Nanobody design against an SMI1/KNR4 family protein

The chemical problem at this site was to cover greasy side chains while satisfying the charges beside them. On the target, an SMI1/KNR4 family protein from Pirellulaceae, L67, L74, W93 and I96 lay among acidic E56, E73 and E95 and basic K66 and R77. All structures and binding effects here were computed, and none was measured.

Target sequence: MTLRDDEILEVFRELPGHRGSSAAELDATEKLLGIKFPVQYREFMELDSNRLCIAEIAAPLSHLAKLHVCATELLERDGFEFRLQADDVVFAWDEIYAFLFFKADGSNDPATWMFNYNDSESDGKPVVISESLTGYFTDRLRQYLNLSWH

Starting nanobody: QVQLVESGGGSVQAGGSLRLSCAASGRTDSIRLTAWFRQAPGKERENVAVISWRTGRTYYAESVKGRFTISRDNAKNTVYLQMNSLKPEDTAVYYCAALSIFFPIYYSGDFVDYWGQGTQVTVSS

The two are predicted to dock like this:
Amino acid sequence: MTLRDDEILEVFRELPGHRGSSAAELDATEKLLGIKFPVQYREFMELDSNRLCIAEIAAPLSHLAKLHVCATELLERDGFEFRLQADDVVFAWDEIYAFLFFKADGSNDPATWMFNYNDSESDGKPVVISESLTGYFTDRLRQYLNLSWH
Amino acid sequence: QVQLVESGGGSVQAGGSLRLSCAASGRTDSIRLTAWFRQAPGKERENVAVISWRTGRTYYAESVKGRFTISRDNAKNTVYLQMNSLKPEDTAVYYCAALSIFFPIYYSGDFVDYWGQGTQVTVSS
Repeated sequence: MTLRDDEILEVFRELPGHRGSSAAELDATEKLLGIKFPVQYREFMELDSNRLCIAEIAAPLSHLAKLHVCATELLERDGFEFRLQADDVVFAWDEIYAFLFFKADGSNDPATWMFNYNDSESDGKPVVISESLTGYFTDRLRQYLNLSWH
Repeated sequence: QVQLVESGGGSVQAGGSLRLSCAASGRTDSIRLTAWFRQAPGKERENVAVISWRTGRTYYAESVKGRFTISRDNAKNTVYLQMNSLKPEDTAVYYCAALSIFFPIYYSGDFVDYWGQGTQVTVSS
């Protein structure tokens, strides 16, 4: 039996022991990066950024500036044509395969992009892996909750 | 705590080979990634290769692809760097690094939790 997206979010919100980022931490990070976070990003991180980090769904706020720098340097060093912009937020890293980002463009719930840098069949372009941050978080949380359920 | 001990460095002629070892001891169950970095005189430390302890998947810097191979022996808690077709520009101190973070930033070394002391590799013309 597969839970719907709204059911997954409800289960996640009802878990005990949430440890989220504060509004002040998010505000400070926005100032550091020169961007405004989407509403949906803030809500997930405020709810339980710690569990999202442990589950490898989203990096800690303290890593975001360095993730952008490292992704930029990797793209240059490995000779990719794609370039990150200042309003791209690199917010997760899929082990040693890919980095994930969204554009802080004023949308409350922007698309999630992946750039796969360690796949010989990649065409060197980012791809949309979810039409929204909510969709991305829900899909990854489904996987995490299924492992915890078993 | 984790301790990392490198060995296998030395001097070799261009075109030669060396095999570096990094033995890990202590609380090694927290390690997610092991990486090799190198630092040539007057240059910043740079990532050379990474291996995931969870998946065994590897990453290589473009400058070493096809020449270097990173591998692990889980029974010995040891990671190896096989360096073939060595060039003078490979001359550097090579450092073993361990990371406990699943979202690794291995290029700059900023997220490295543990460093080894380094081993010198010298490649002469």

Numbering is sequential along each chain, with no antibody scheme. Each step mutated the parent, meaning the best binder so far, and was compared with it.

Step 1 made T58I, F102R, Y107V and D110N. T58 had a backbone hydrogen bond to target N118, while F102 lay against target E56, Y107 against E73 and R77, and D110 against K66. The variant's affinity was estimated to be lower than the parent's. No reliable pose emerged, leaving the cause unknown.

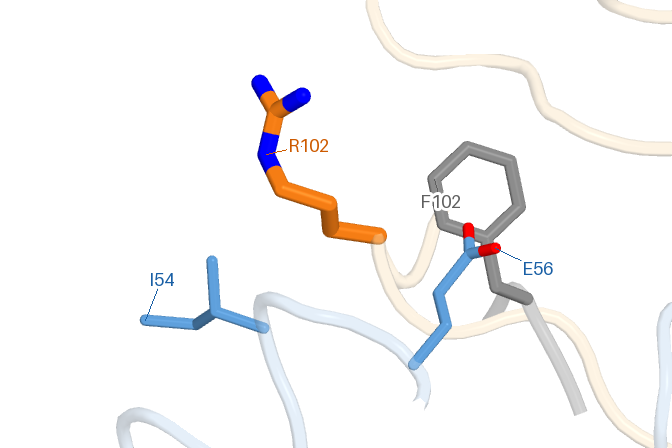
F102R laid onto the parent's pose near target I54 and E56, with the old side chain gray, the new one orange and target residues blue. In every panel, a dashed line is a polar contact in that particular model; only those that persist from model to model count as bonds in the text.

Step 2 made I101Y and S108D, at positions with no steady target contact. The pair seemed to leave predicted affinity where it was, and the parent stayed. Y101 reached target C53 and D108 found no partner. Binder T58 and Y59 each lost a hydrogen bond, perhaps cancelling any gain.

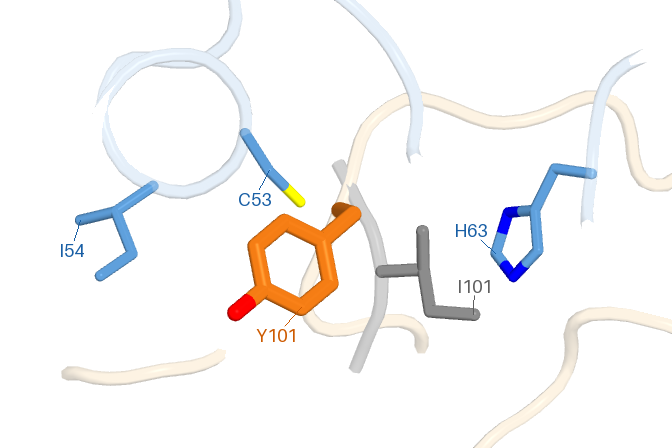
I101Y with target C53, I54 and H63.

Step 3 made S52N, Y59R, F103Q and P104R. S52 had hydrogen-bonded to target E95, and Y59 to R77 and D78. F103 had grazed target W93, and P104 had rested on it. Predictions suggested that these mutations may render the binder less potent. The pose was uncertain, though replacing three rings with polar chains could have cost nonpolar contact.

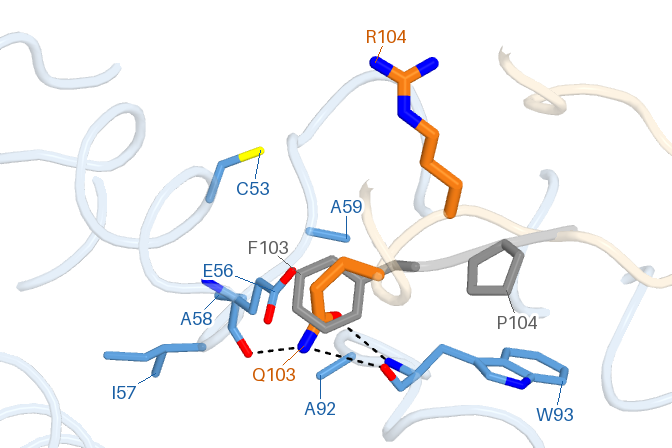
F103Q and P104R near target E56, A59 and W93.

Step 4 made R32K, F102N, I105V and D110E. R32 had lacked a steady partner, F102 had leaned on target E56, I105 had brushed W93, and D110 had touched K66. Binding-wise, the variant was predicted to be greatly improved, and it became the parent. In a shifted pose, K32 formed a salt bridge with target E56 and a hydrogen bond to the I54 backbone. N102 hydrogen-bonded to target E56, E110 formed a salt bridge with K66, and V105 made no steady contact. An amide can satisfy a carboxylate as a phenyl ring cannot, and glutamate reaches farther than aspartate, so better polar pairing probably helped, although no mutation was isolated.

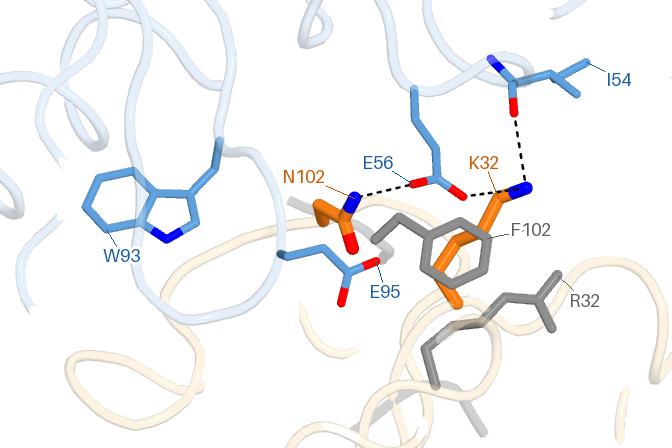
F102N and R32K with target I54, E56, W93 and E95.

Step 5 made I101Y and Y106F. I101 had by now settled against target C53, P60 and H63, while Y106 covered L74 and I96 and hydrogen-bonded to the I96 backbone. The thing to know about this pair is that it strengthened the modelled interaction, so both were carried forward. Y101 kept the same partners, and F106 kept the packing without the hydrogen bond. Phenylalanine may have suited those aliphatic neighbors, or Y101 may have filled its site better in this pose than in step 2.

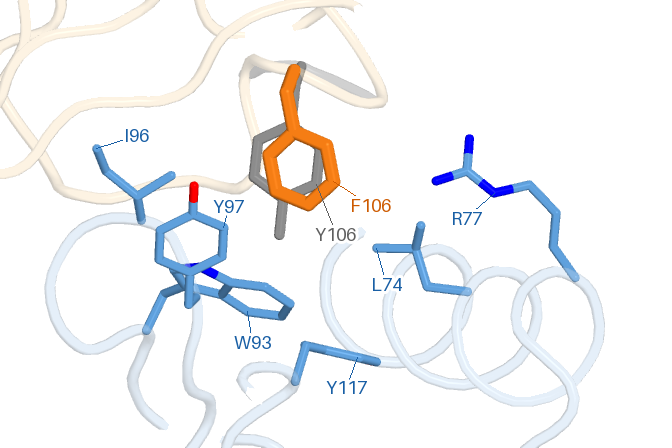
Y106F among target L74, W93, I96 and Y117.

Step 6 made T55D, P104F and Y107W. T55 had hydrogen-bonded to target E95, and P104 had nestled against L67, C70 and W93. Y107 had spanned target C70, E73, L74 and R77, with a hydrogen bond to E73. Affinity was estimated to be far below the parent's. The pose moved, D55 sat near the like charge of target E95, F104 only skimmed the surface, and W107 lost E73 and R77. Repulsion and excess bulk were both plausible causes.

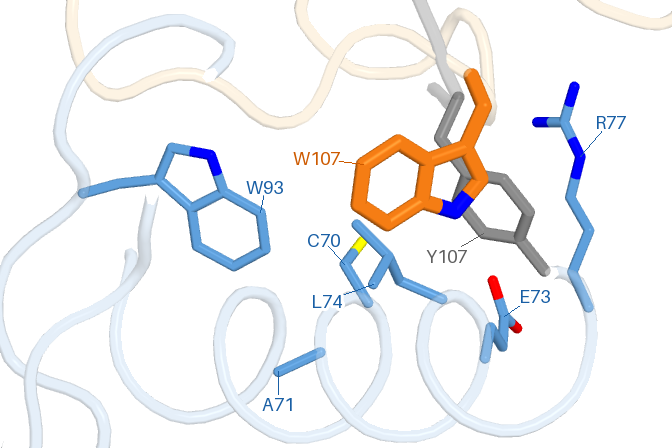
Y107W with target C70, E73, L74, R77 and W93.

Step 7 made Y107H and F111Y, changing the tyrosine bonded to target E73 and the ring resting on H63 and K66. These appeared to leave predicted affinity much lower. Y111 still met target K66 and now C70, but H107 had no steady contact. The smaller, more polar ring probably could not replace tyrosine across that helix.

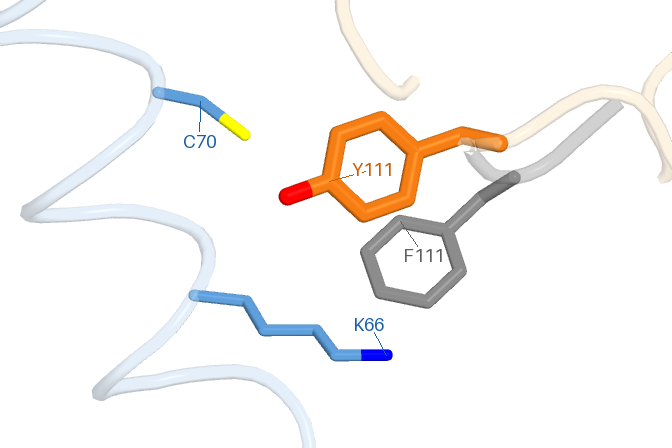
F111Y near target K66 and C70, with the parent laid onto the new pose.

Step 8 made K32N, L33T, Y59W and N102H. K32 and N102 had engaged target E56, L33 had brushed E95 and I96, and Y59 had lain on Y97. The set was predicted to render the binder far less potent. No dependable pose was found, but altering two partners of target E56 together may have been costly.

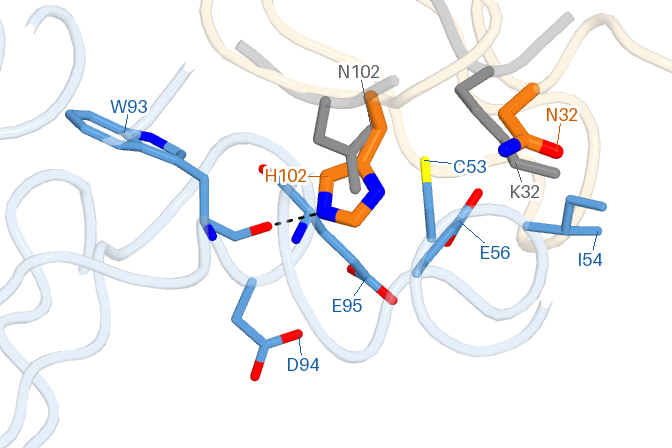
N102H and K32N near target I54, E56, W93 and E95.

Step 9 made F103G, F106H, Y107L and F111L. These aromatics had covered target K66 and L67, L74 and I96, the stretch from C70 to R77, and H63 and K66, respectively. Modelled binding was impaired. G103 gained a backbone hydrogen bond to target E95, but H106 moved to Y117, L107 kept only C70 and L74, and L111 only H63. Thinner coverage of the helices likely outweighed the new bond.

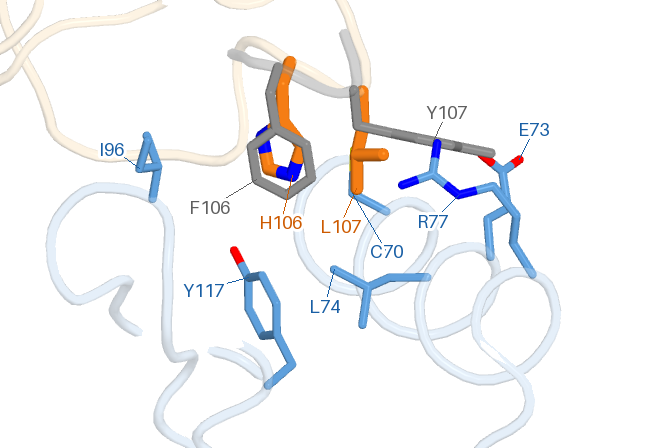
Y107L and F106H with target C70, E73, L74, R77, I96 and Y117.

Step 10 made S52T and F106W. S52 had hydrogen-bonded to target E95, and F106 had bridged L74 and I96. The main point is that the pair greatly weakened the computed interaction. T52 kept its bond, whereas W106 held target I96 but lost L74, and binder V50 and Y59 lost packing. The indole may have been too large, though the added methyl at 52 could also have contributed.

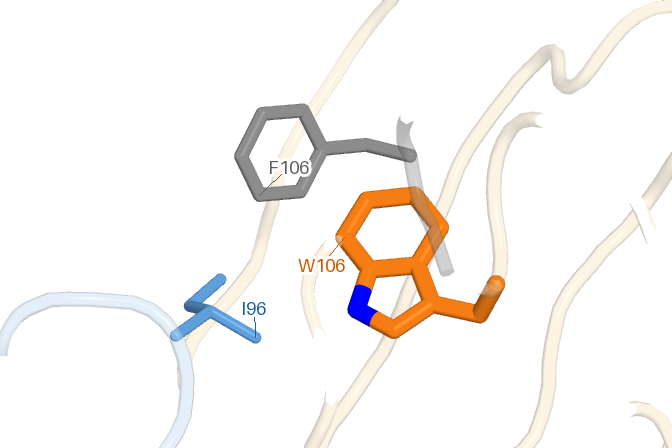
F106W beside target I96, with the parent laid onto the new pose.

Step 11 made L33F, N102Y, P104T and S108T. L33 and S108 had made only glancing contacts, N102 had hydrogen-bonded to target E56 and the W93 backbone, and P104 had sat against L67, C70 and W93. The variant's estimated affinity was much lower than the parent's. F33 gained packing on target E95 and I96, but Y102 lacked the hydrogen bonds, and T104 and T108 made little contact. Losing the amide's bonds and the proline's fit probably mattered more.

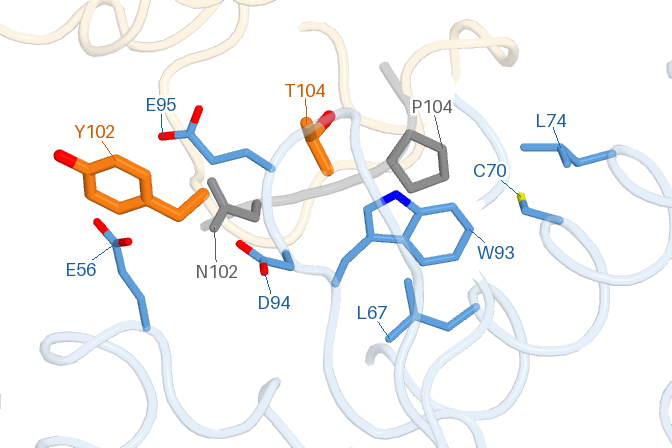
N102Y and P104T with target E56, L67, C70 and W93.

Step 12 made T58V, P104F and Y107F. T58 had a backbone bond to target Y97, P104 had occupied the patch beside W93, and Y107 had bonded to E73. Predicted affinity seemed to fall sharply. The pose shifted, with V58 bonding to target N118, F104 moving to I96 and Y117, and F107 scarcely reaching E73 and R77. As in step 6, phenylalanine appeared unable to take the proline's place, and the missing hydroxyl at 107 may have added to the loss.

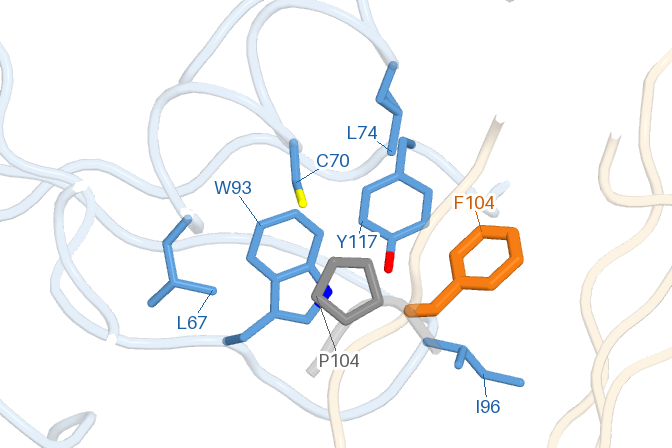
P104F with target L67, C70, W93, I96 and Y117.

Step 13 made L33F, T58S, Y101F and N102S. L33 had grazed target E95 and I96, T58 had bonded to Y97, Y101 had covered C53, P60 and H63, and N102 had linked E56 with W93. By prediction, these may render the binder much less potent. F33 packed more closely and S58 switched to target N118, while F101 kept only H63 and S102 only E56. Binder K32 and R54 also lost contacts with target E56, suggesting that this whole edge had loosened.

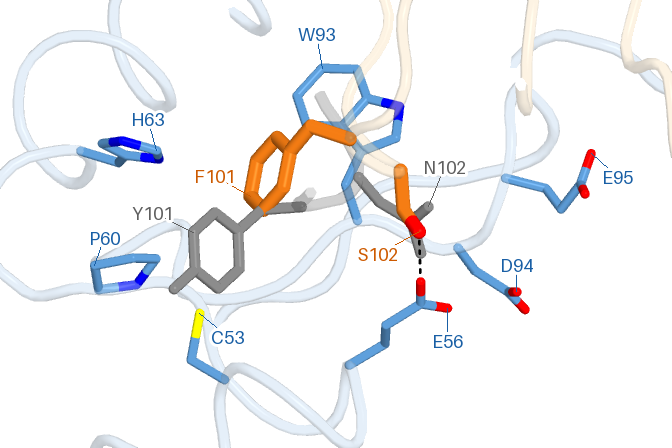
N102S and Y101F with target C53, E56, P60, H63 and W93.

Step 14 made V50E, R54Y, T58H and F111A. V50 had touched target I96, R54 had formed salt bridges with E56, D94 and E95, T58 had bonded to Y97, and F111 had covered H63 and K66. Binding-wise, the variant was predicted to be severely impaired. Without a trustworthy pose, removing a positive charge from the acidic cluster and placing a carboxylate by target I96 were only suspects.

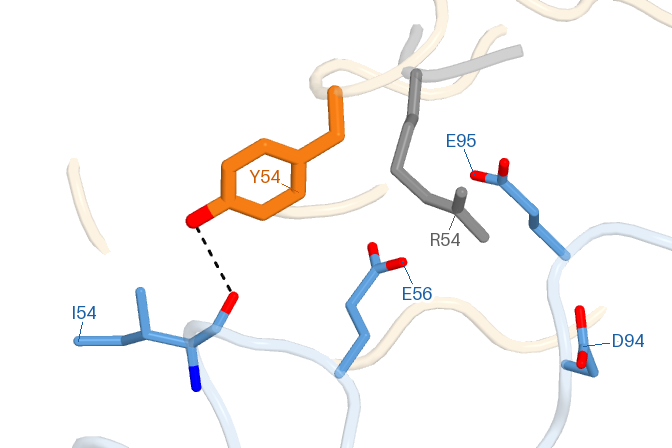
R54Y near target I54, E56, D94 and E95.

Step 15 made N102S, F103L and F106P. N102 had bonded to target E56 and W93, F103 had lain on K66 and L67, and F106 on L74 and I96. The upshot was a far weaker modelled interaction. S102 still bonded to target E56, but L103 made only light contact and P106 had no steady partner. Uncovering target L74 and I96 was a likely cost.

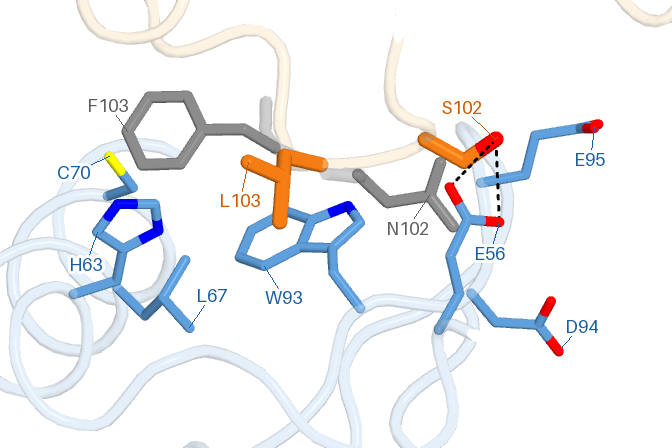
N102S and F103L with target E56, H63, L67, W93 and E95.

Step 16 made F106L, Y107R and F111L, replacing rings that had covered target L74 and I96, C70 through R77, and H63 and K66. Affinity was estimated to be far lower than the parent's. The pose could not be placed reliably, though lost aromatic surface would fit steps 7 and 9.

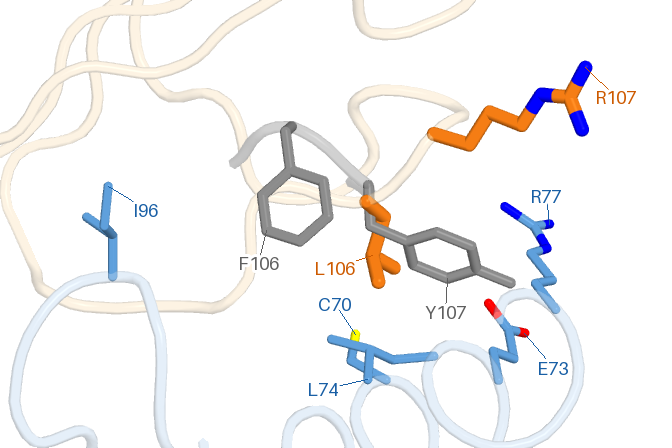
Y107R and F106L near target C70, E73, L74, R77 and I96.

Step 17 made P104Q and Y107I, at neighbors that had shared target C70 and between them reached L67, E73, L74, R77 and W93. It would seem that the pair left predicted affinity much lower. In a displaced pose, Q104 just brushed target W93 and E95, and I107 retained only L74. Neither apparently matched the shape of the ring it replaced.

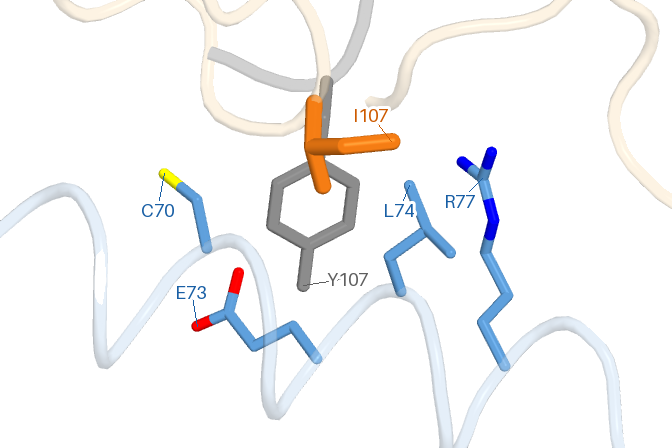
Y107I with target C70, E73, L74 and R77.

Step 18 made W53R, F103S and G109E. W53 and G109 had no steady target contact, while F103 had rested on target K66 and L67. The trio was predicted to render the binder more potent, and it was kept. R53 and E109 found no steady partner and S103 touched only lightly, but binder F111 spread onto target L67 and C70. A smaller residue at 103 may have made room, although other reductions there had come in losing sets and the contacts did not settle the cause.

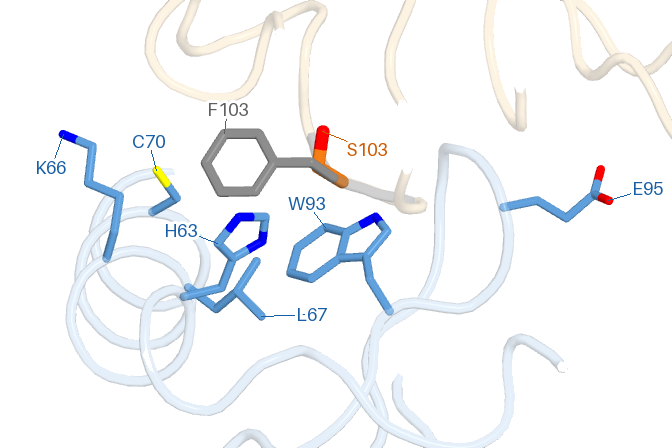
F103S with target H63, K66, L67, C70, W93 and E95.

The best design combined the mutations of steps 4, 5 and 18. Its modelled interface was confident, and it was predicted to bind far better than the starting nanobody.

Final nanobody: QVQLVESGGGSVQAGGSLRLSCAASGRTDSIKLTAWFRQAPGKERENVAVISRRTGRTYYAESVKGRFTISRDNAKNTVYLQMNSLKPEDTAVYYCAALSYNSPVFYSEEFVDYWGQGTQVTVSS

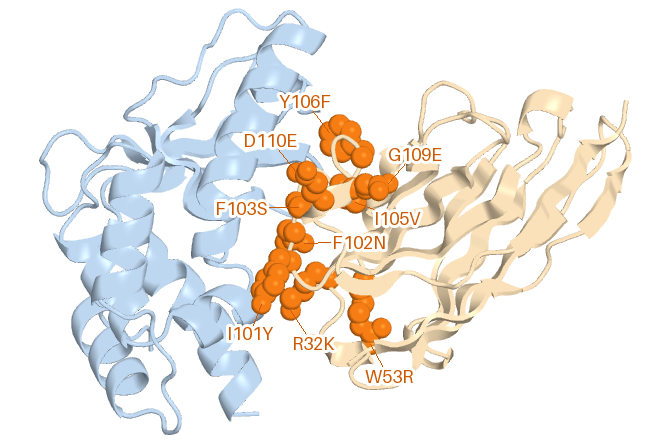
The whole final complex, with the target pale blue, the binder pale orange and side chains that differ from the start as orange spheres.

The predictions favored a binder that met the acidic patch around target E56 and E95 with positive charges and hydrogen-bond donors: K32, R54 and N102, with the hydroxyls of S52 and T55. They also favored binder E110 opposite target K66. On the nonpolar surface, they favored closely fitted rings in CDR3: Y101 on target C53, P60 and H63, compact P104 against L67, C70 and W93, F106 across L74 and I96, Y107 along the helix with a hydrogen bond to E73, and F111 from H63 to C70. Binder V50 and Y59 covered target I96, and position 103 did not need a ring.

The predictions disfavored variants that put an acid beside target E95, removed partners of E56, replaced binder P104 or Y107, or swapped F106 for a larger, more polar or nonaromatic residue. Because mutations always came in groups, these preferences remained inferences, best supported at positions 104, 106 and 107, where different substitutions repeatedly accompanied weaker predicted binding.